# Single swaps in a nanobody designed against a head-tail adaptor

The target was a head-tail adaptor protein from Rhodobacterales, and the binder was a 126-residue nanobody (VHH).

Target sequence, possibly one domain of the protein: MQSGKLQHRIDLQRQTETLGPGRVPVQTWATYASGRADLRQAGVSEFLTTYGEGVTNNAVFLLRWLPGVSVADRVLHGGKVWNIVAIAEIGRRKGLELRVVAA

Starting nanobody: EVQLVESGGGLVQPGGSLRLSCAASGRTISSISMAWYRQAPGKGRELVAGIYINGFINYADSVKGRFTISRDNAKNTLYLQMNSLRPEDTAVYYCAALAPPFDDDDDFIHFVKTYWGQGTLVTVSS

The predicted pose of the binder on its target:
């Protein structure tokens, strides 16, 4: 992973449980990791772009390897929330590919 | 190590305003994510507002339109402007910083820890 390509700042968030009013559990999102990533548009065929809400709803973040990222986590970037739909390790603990869709 | 000192809490009447400050040291706040949390007696600590490394800002639904989070990078200080205060806003308010346990210069993604201030009490009562 070349550091010169890591131009986008992101936060990785995970839900945590806290007690709300009356000791009722509530879920809150907390940042557990932050830093820079490379951003690429996900490849989408012209046929799929015609039927979907488009390429702008999908992205791929490339970052240095980080253990324990889950599809239940989310990415904050560009003023919006991205849900993680797929995770792939790049090399042997060198990088991580997160495929995301806009929330 | 990140050190956070909150100030600006106090007693205020319903409908009033307060501005909370959180002076940070040990890290430059422009490079980390920060947030305000609050804890009412007998309740858990809940997120009030966050301002994140990528510029994203969020608010709890209960405070949207009334509270504004901001920061002054030159003073290394986080703020929470609280308007139209209600008795339900009574709580100890905590500043939180979400930063790696070390000051890194490569900007790669890292796990962060939550650093807490000691809190400042806000009481909204007539």
């Amino acid at each position: 992973m070349q550091s010169g390509k890591l131009q986008h700042r992101i936060d990785l968030q995970r839900q945590t449980e806290t007690l709300g009013p009356g000791r009722v559990p509530v879920q809150t999102w907390a940042t557990y990791a932050s830093g820079r990533a490379d951003l690429r548009q996900a490849g989408v065929s012209e046929f799929l772009t015609t039927y979907g809400e488009g390429v702008t709803n999908n992205a791929v973040f490339l970052l240095r390897w980080l253990p324990g990222v889950s599809v239940a986590d989310r990415v904050l970037h560009g003023g919006k929330v991205w849900n993680i739909v797929a995770i792939a390790e790049i090399g042997r603990r060198k990088g991580l590919e997160l495929r995301v869709v806009a929330a | 190590e990140v050190q956070l000192v909150e100030s600006g809490g106090g007693l205020v009447q319903p409908g009033g305003s307060l501005r909370l400050s959180c002076a940070a040291s040990g890290r430059t706040i422009s490079s980390i994510s920060m947030a305000w949390y609050r804890q009412a007696p007998g309740k858990g600590r809940e997120l009030v507002a966050g301002i994140y490394i990528n510029g994203f800002i969020n608010y709890a639904d209960s405070v949207k339109g009334r509270f504004t989070i901001s920061r002054d990078n030159a003073k290394n200080t986080l703020y929470l402007q609280m308007n139209s205060l209600r008795p339900e806003d009574t709580a100890v308010y905590y500043c939180a910083a979400l930063a790696p346990p070390f000051d890194d210069d490569d900007d790669f993604i890292h796990f962060v820890k939550t650093y807490w201030g000691q809190g400042t009490l806000v009481t909204v009562s007539s």

The site lay mainly on target strands, including R9 to Q13, T31 to S34, R36, L63, R64 and L76, along with loop residues G35, L66, P67, G78 and G79. Numbering is sequential along each chain and follows no antibody scheme. All structures and binding changes described here were predicted by a computational model, not observed in experiments. Each round tested one swap in the incumbent, the best nanobody up to that point.

## 1. I53D

I53D merited a look because it was predicted to impair binding severely. In the incumbent, I53 of CDR2 rested against target R9, whereas the variant could not be placed reliably. Although aspartate can pair with arginine, nonpolar contact probably mattered more here, and nearby target D11 may have repelled the new charge.

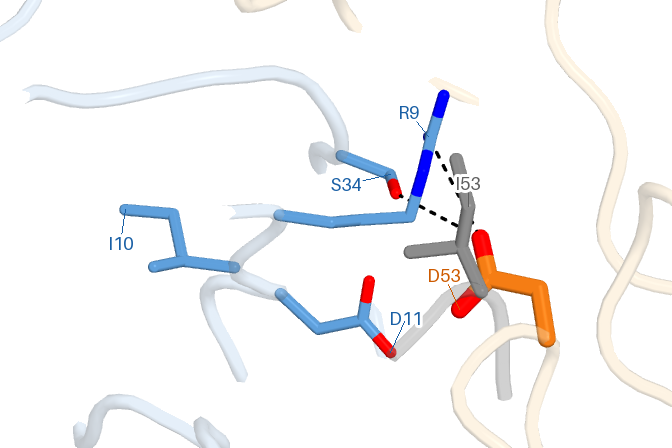
I53D beside target R9, I10, D11 and S34, with the old side chain in gray, the new one in orange and target residues in blue. Only one of the repeated predictions is pictured each time, with dashes for its possible hydrogen bonds; a bond that most other predictions lack is treated as absent in the text.

## 2. N54K

The N54K variant was expected to bind far less strongly. N54 in CDR2 had touched target R9, L76 and H77 while hydrogen bonding to D11 and the L76 backbone. No dependable pose emerged with lysine, which was perhaps too long for these close polar contacts, despite a charge complementary to D11.

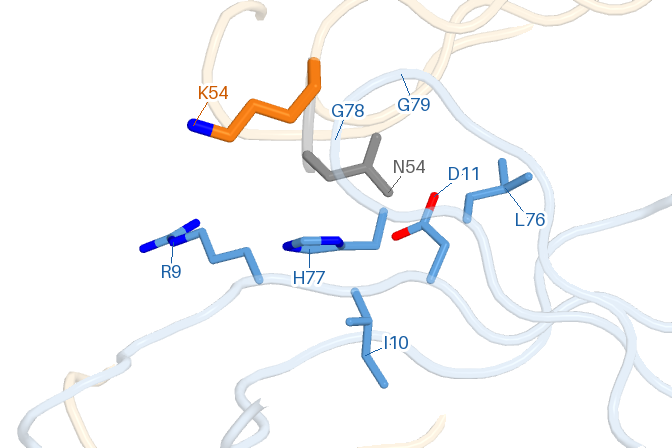
N54K with target R9 to D11 and L76 to G79.

## 3. I109H

The computed outcome of I109H for target engagement was a large loss. I109 in CDR3 had nestled among target I10, L12, A33, S34, G35, L63 and L66. The variant's binding mode was uncertain, but a polar imidazole ring plausibly fitted this largely hydrophobic pocket poorly.

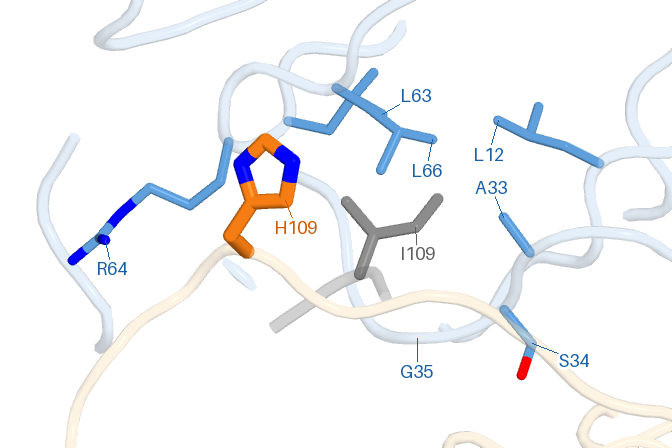
I109H overlaid on the earlier design's pose, near target L12, A33 to G35, L63 and L66.

## 4. H110G

Relative to the incumbent, H110G made the nanobody a much poorer predicted binder. H110 in CDR3 had shared a main-chain hydrogen bond with target S34, and the variant had no trustworthy pose. Glycine can form the same bond, so that contact did not explain the loss. Added flexibility may have unsettled this part of the loop.

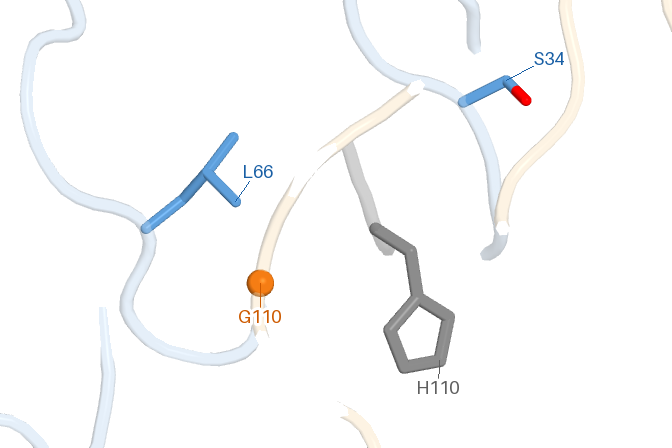
H110G overlaid on the earlier design's pose, with target S34 and L66.

## 5. F111P

The F111P variant's modelled engagement with the target faded sharply. The ring of F111 in CDR3 had lain against target Y32, L66 and P67. Proline removed that ring and restricted the backbone, and either change could explain why no convincing complex was obtained.

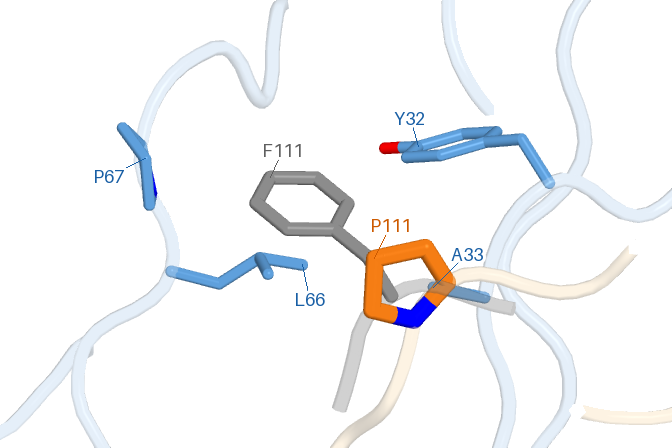
F111P with target Y32, A33, L66 and P67.

## 6. F56V

When F56V was introduced into the incumbent, predicted binding was weakened. F56 in CDR2 had covered target L76, G79, K80 and V81. The new contacts could not be assigned with confidence, but valine was probably too short to span this patch.

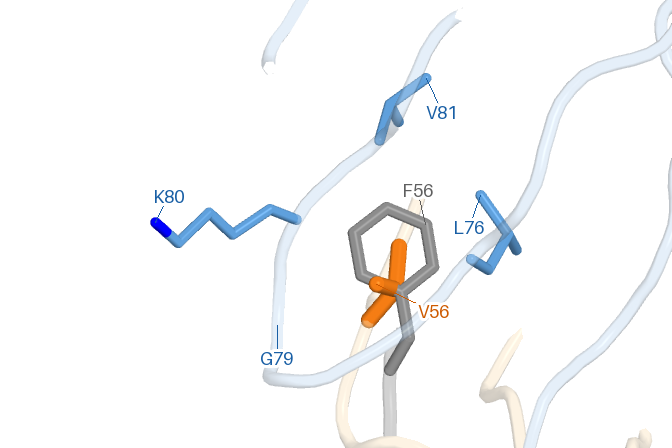
F56V with target L76, G79, K80 and V81.

## 7. Y52H

Y52H was of interest because it greatly impaired computed binding. Y52 in CDR2 had leaned on target D11 and L76, while the variant's position remained unresolved. The smaller, more polar histidine ring may have supplied too little packing surface.

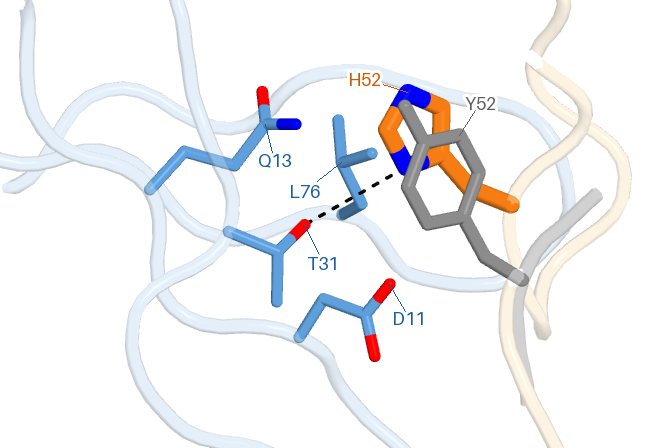
Y52H with target D11, Q13, T31 and L76.

## 8. Y52T

The Y52T variant was predicted to bind less strongly. Threonine removed the ring that had met target D11 and L76, and no reliable pose was found. Lost packing was again a plausible cause, although the contacts did not show why threonine cost less than histidine.

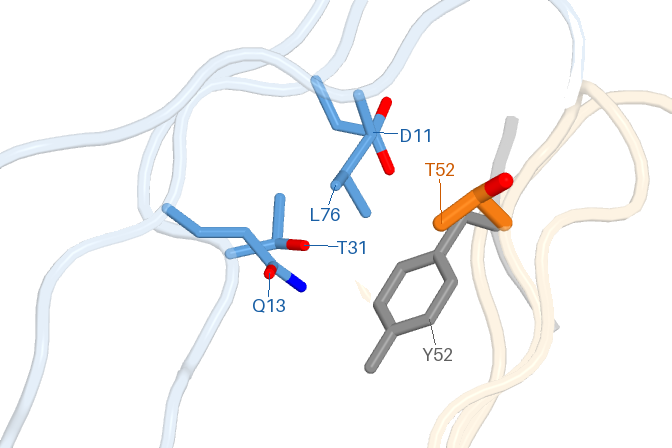
Y52T with target D11, Q13, T31 and L76.

## 9. F108G

For F108G, the modelled outcome was an improvement in target engagement. F108 in CDR3 had rested on target R64, whereas G108 formed a main-chain hydrogen bond with target R36. Binder I109 also lost its contact with target A33. Glycine's conformational freedom may have let the loop extend its backbone pairing with the target, outweighing the lost packing. This variant replaced the starting design as the incumbent.

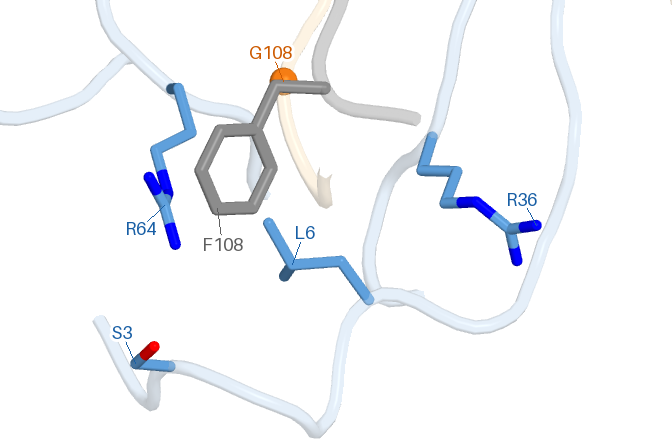
F108G with target S3, L6, R36 and R64.

## 10. F111R

Compared with the new incumbent, F111R gave a far poorer binder in the predictions. The phenyl contacts with target Y32, L66 and P67 gave way to an ill-defined complex. A charged guanidinium group is costly to remove from water and probably suited this hydrophobic surface badly.

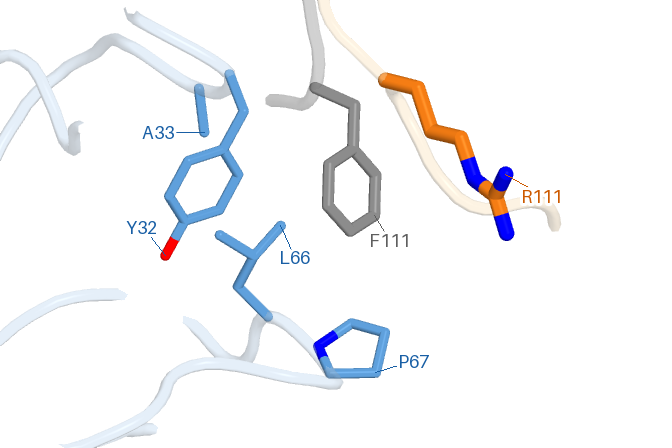
F111R overlaid on the earlier design's pose, with target Y32, A33, L66 and P67.

## 11. V112P

The V112P variant's engagement was predicted to fall steeply. V112 in CDR3 had contacted target T31, Y32 and A33 and made a main-chain hydrogen bond with Y32. The variant could not be positioned with confidence. Proline lacks an amide hydrogen and fits poorly within strands, so it likely disrupted this pairing.

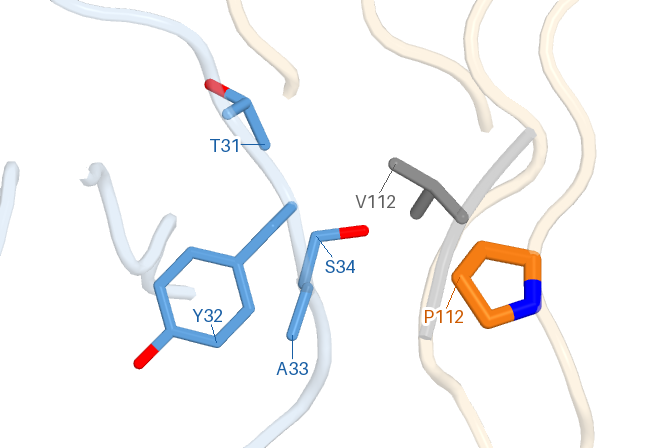
V112P overlaid on the earlier design's pose, with target T31 to S34.

## 12. F56Y

With F56Y introduced into the incumbent, computed binding improved. In that incumbent, binder F56 reached only target L76 and V81. Y56 kept both and added G79 and K80, which phenylalanine had also touched in the starting design. Tyrosine's hydroxyl extends the aromatic side chain and may have improved coverage of the patch, though no new hydrogen bond appeared. The swap was carried forward with F108G.

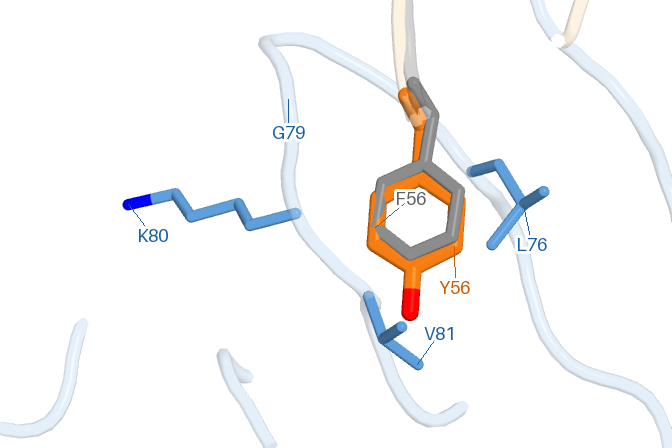
F56Y with target L76, G79, K80 and V81.

## 13. I109S

I109S deserved attention for a large drop in predicted binding. The incumbent's I109 sat against target I10, L12, S34, G35, L63 and L66, and the variant yielded no credible pose. Small, polar serine would presumably have left much of that pocket unfilled.

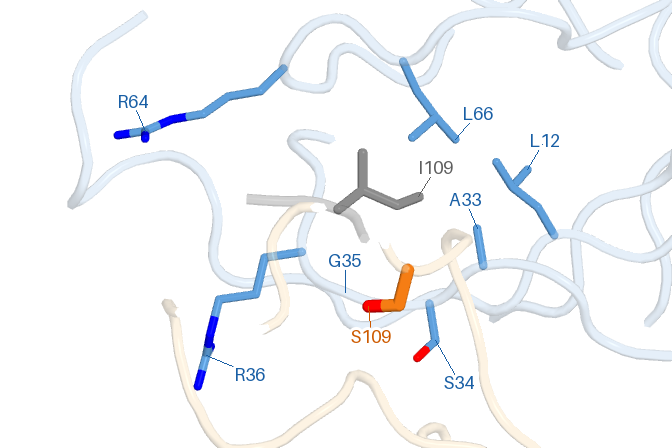
I109S overlaid on the earlier design's pose, near target L12, A33 to R36, R64 and L66.

## 14. Y52V

The Y52V variant was expected to bind much less strongly. Valine still touched target D11 and L76, as tyrosine had, but binder N54 lost its hydrogen bond to D11. Together with the histidine and threonine results, this suggested that the large ring both supplied packing and supported neighbouring polar contacts.

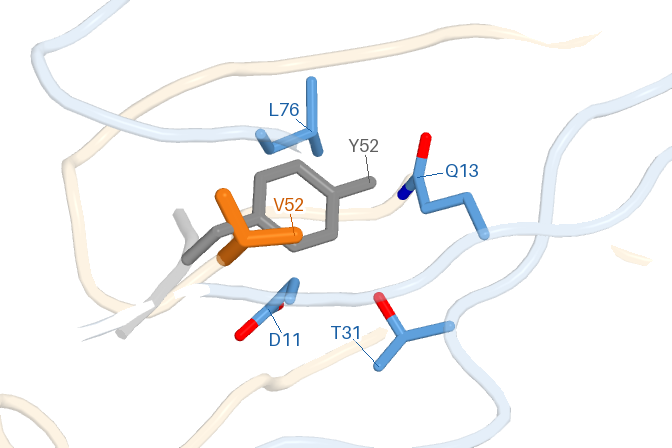
Y52V with target D11, Q13, T31 and L76.

## 15. F111M

The predicted outcome of F111M was a loss of engagement. Methionine retained contact with target Y32 and L66 but not P67, and the hydrogen bond from binder N54 to target D11 also disappeared. A flexible hydrophobic chain seemed to replace the ring in part, consistent with a smaller penalty than for proline or arginine.

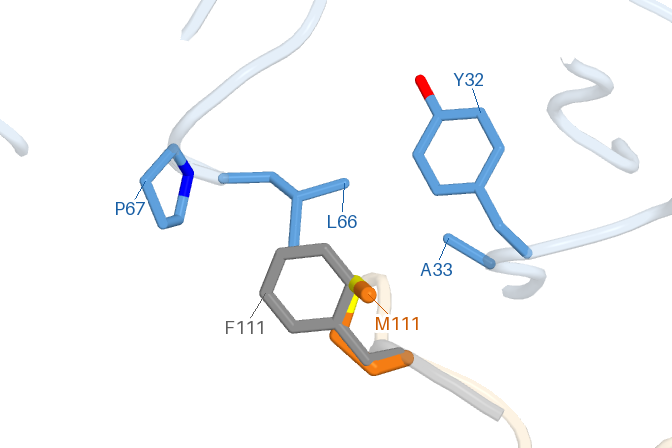
F111M with target Y32, A33, L66 and P67.

## 16. S31W

Relative to the incumbent, S31W made the nanobody a roughly equivalent binder in the model. S31 in CDR1 only grazed target R9, whereas tryptophan lay against it. The added contact, perhaps too peripheral to matter, brought no clear benefit, and the swap was not kept.

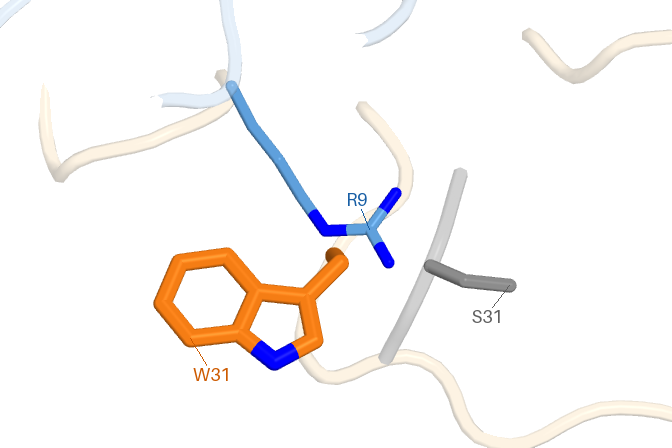
S31W with target R9.

## 17. N54S

The N54S variant's predicted engagement with the target intensified. Like asparagine, serine touched target L76 and H77 and hydrogen bonded to D11. It gave up the bond to the L76 backbone, but its own backbone gained hydrogen bonds to D11 and to the main chain of target G78 and G79. The shorter side chain may have let CDR2 settle closer, which would also fit the loss with lysine. The swap joined F108G and F56Y in the incumbent.

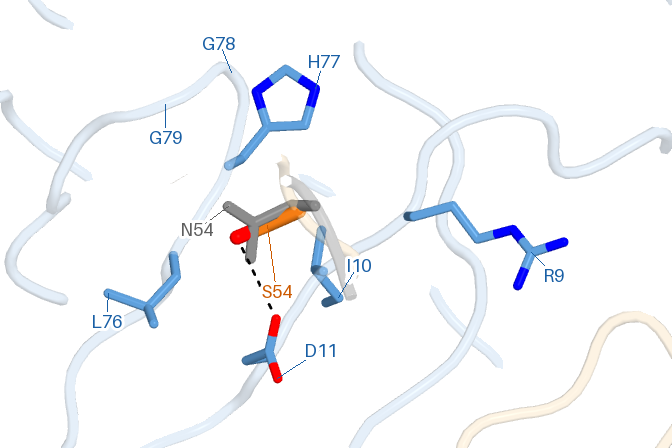
N54S with target R9 to D11 and L76 to G79.

## 18. I109Q

When I109Q was introduced into the incumbent, modelled binding was greatly weakened. Isoleucine had occupied the pocket formed by target I10, L12, S34, G35, L63 and L66, while the variant's placement was uncertain. Glutamine has comparable bulk, so polarity, shared with histidine and serine, was the likelier problem.

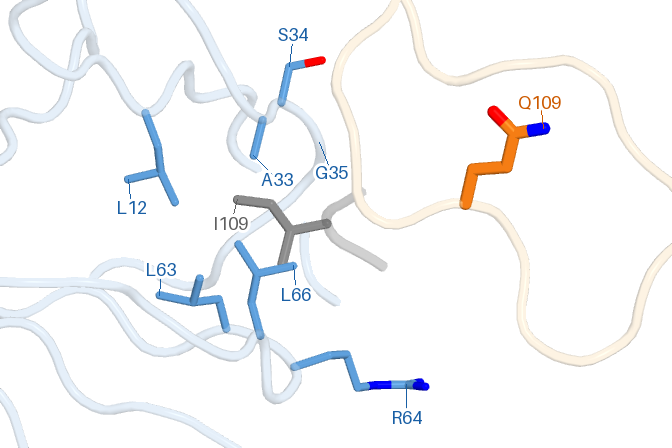
I109Q overlaid on the earlier design's pose, near target L12, A33 to G35, L63 and L66.

## The final design and the target's preferences

The best design combined F56Y, N54S and F108G, and its predicted binding was far better than that of the starting nanobody.

Final nanobody: EVQLVESGGGLVQPGGSLRLSCAASGRTISSISMAWYRQAPGKGRELVAGIYISGYINYADSVKGRFTISRDNAKNTLYLQMNSLRPEDTAVYYCAALAPPFDDDDDGIHFVKTYWGQGTLVTVSS

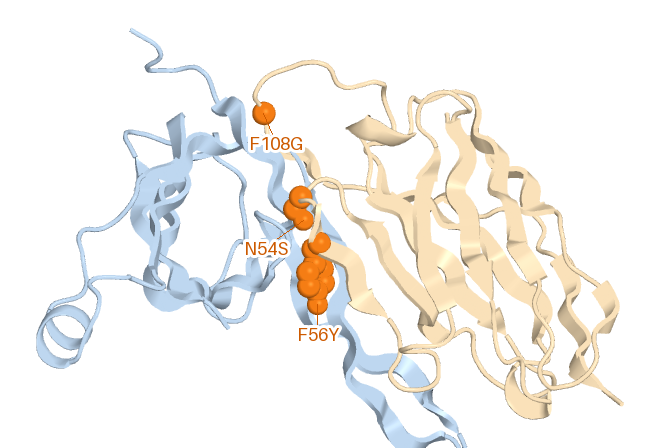
The whole final complex, with the target in pale blue, the binder in pale orange and the changed residues S54, Y56 and G108 as orange spheres.

In CDR3, the predictions favored backbone pairing of binder G108, H110 and V112 with target R36, S34 and Y32, respectively. Alongside it, they favored aliphatic isoleucine at binder position 109 for the hydrophobic pocket and aromatic phenylalanine at 111 for target Y32, L66 and P67. Polar residues at 109, arginine or methionine at 111, and proline at 111 or 112 were all disfavored. Glycine's effect depended on position, since it helped at 108 and was costly at 110.

In CDR2, the predictions favored tyrosines at binder positions 52 and 56, both against target L76, and nonpolar isoleucine at 53 against target R9 and I10. At 54 they preferred a small hydrogen-bonding residue, serine, which engaged target D11 together with binder S33 of CDR1. The changes to avoid were smaller side chains at 52 or 56, aspartate at 53 and lysine at 54, even though each of those charged residues had an opposite charge nearby on the target.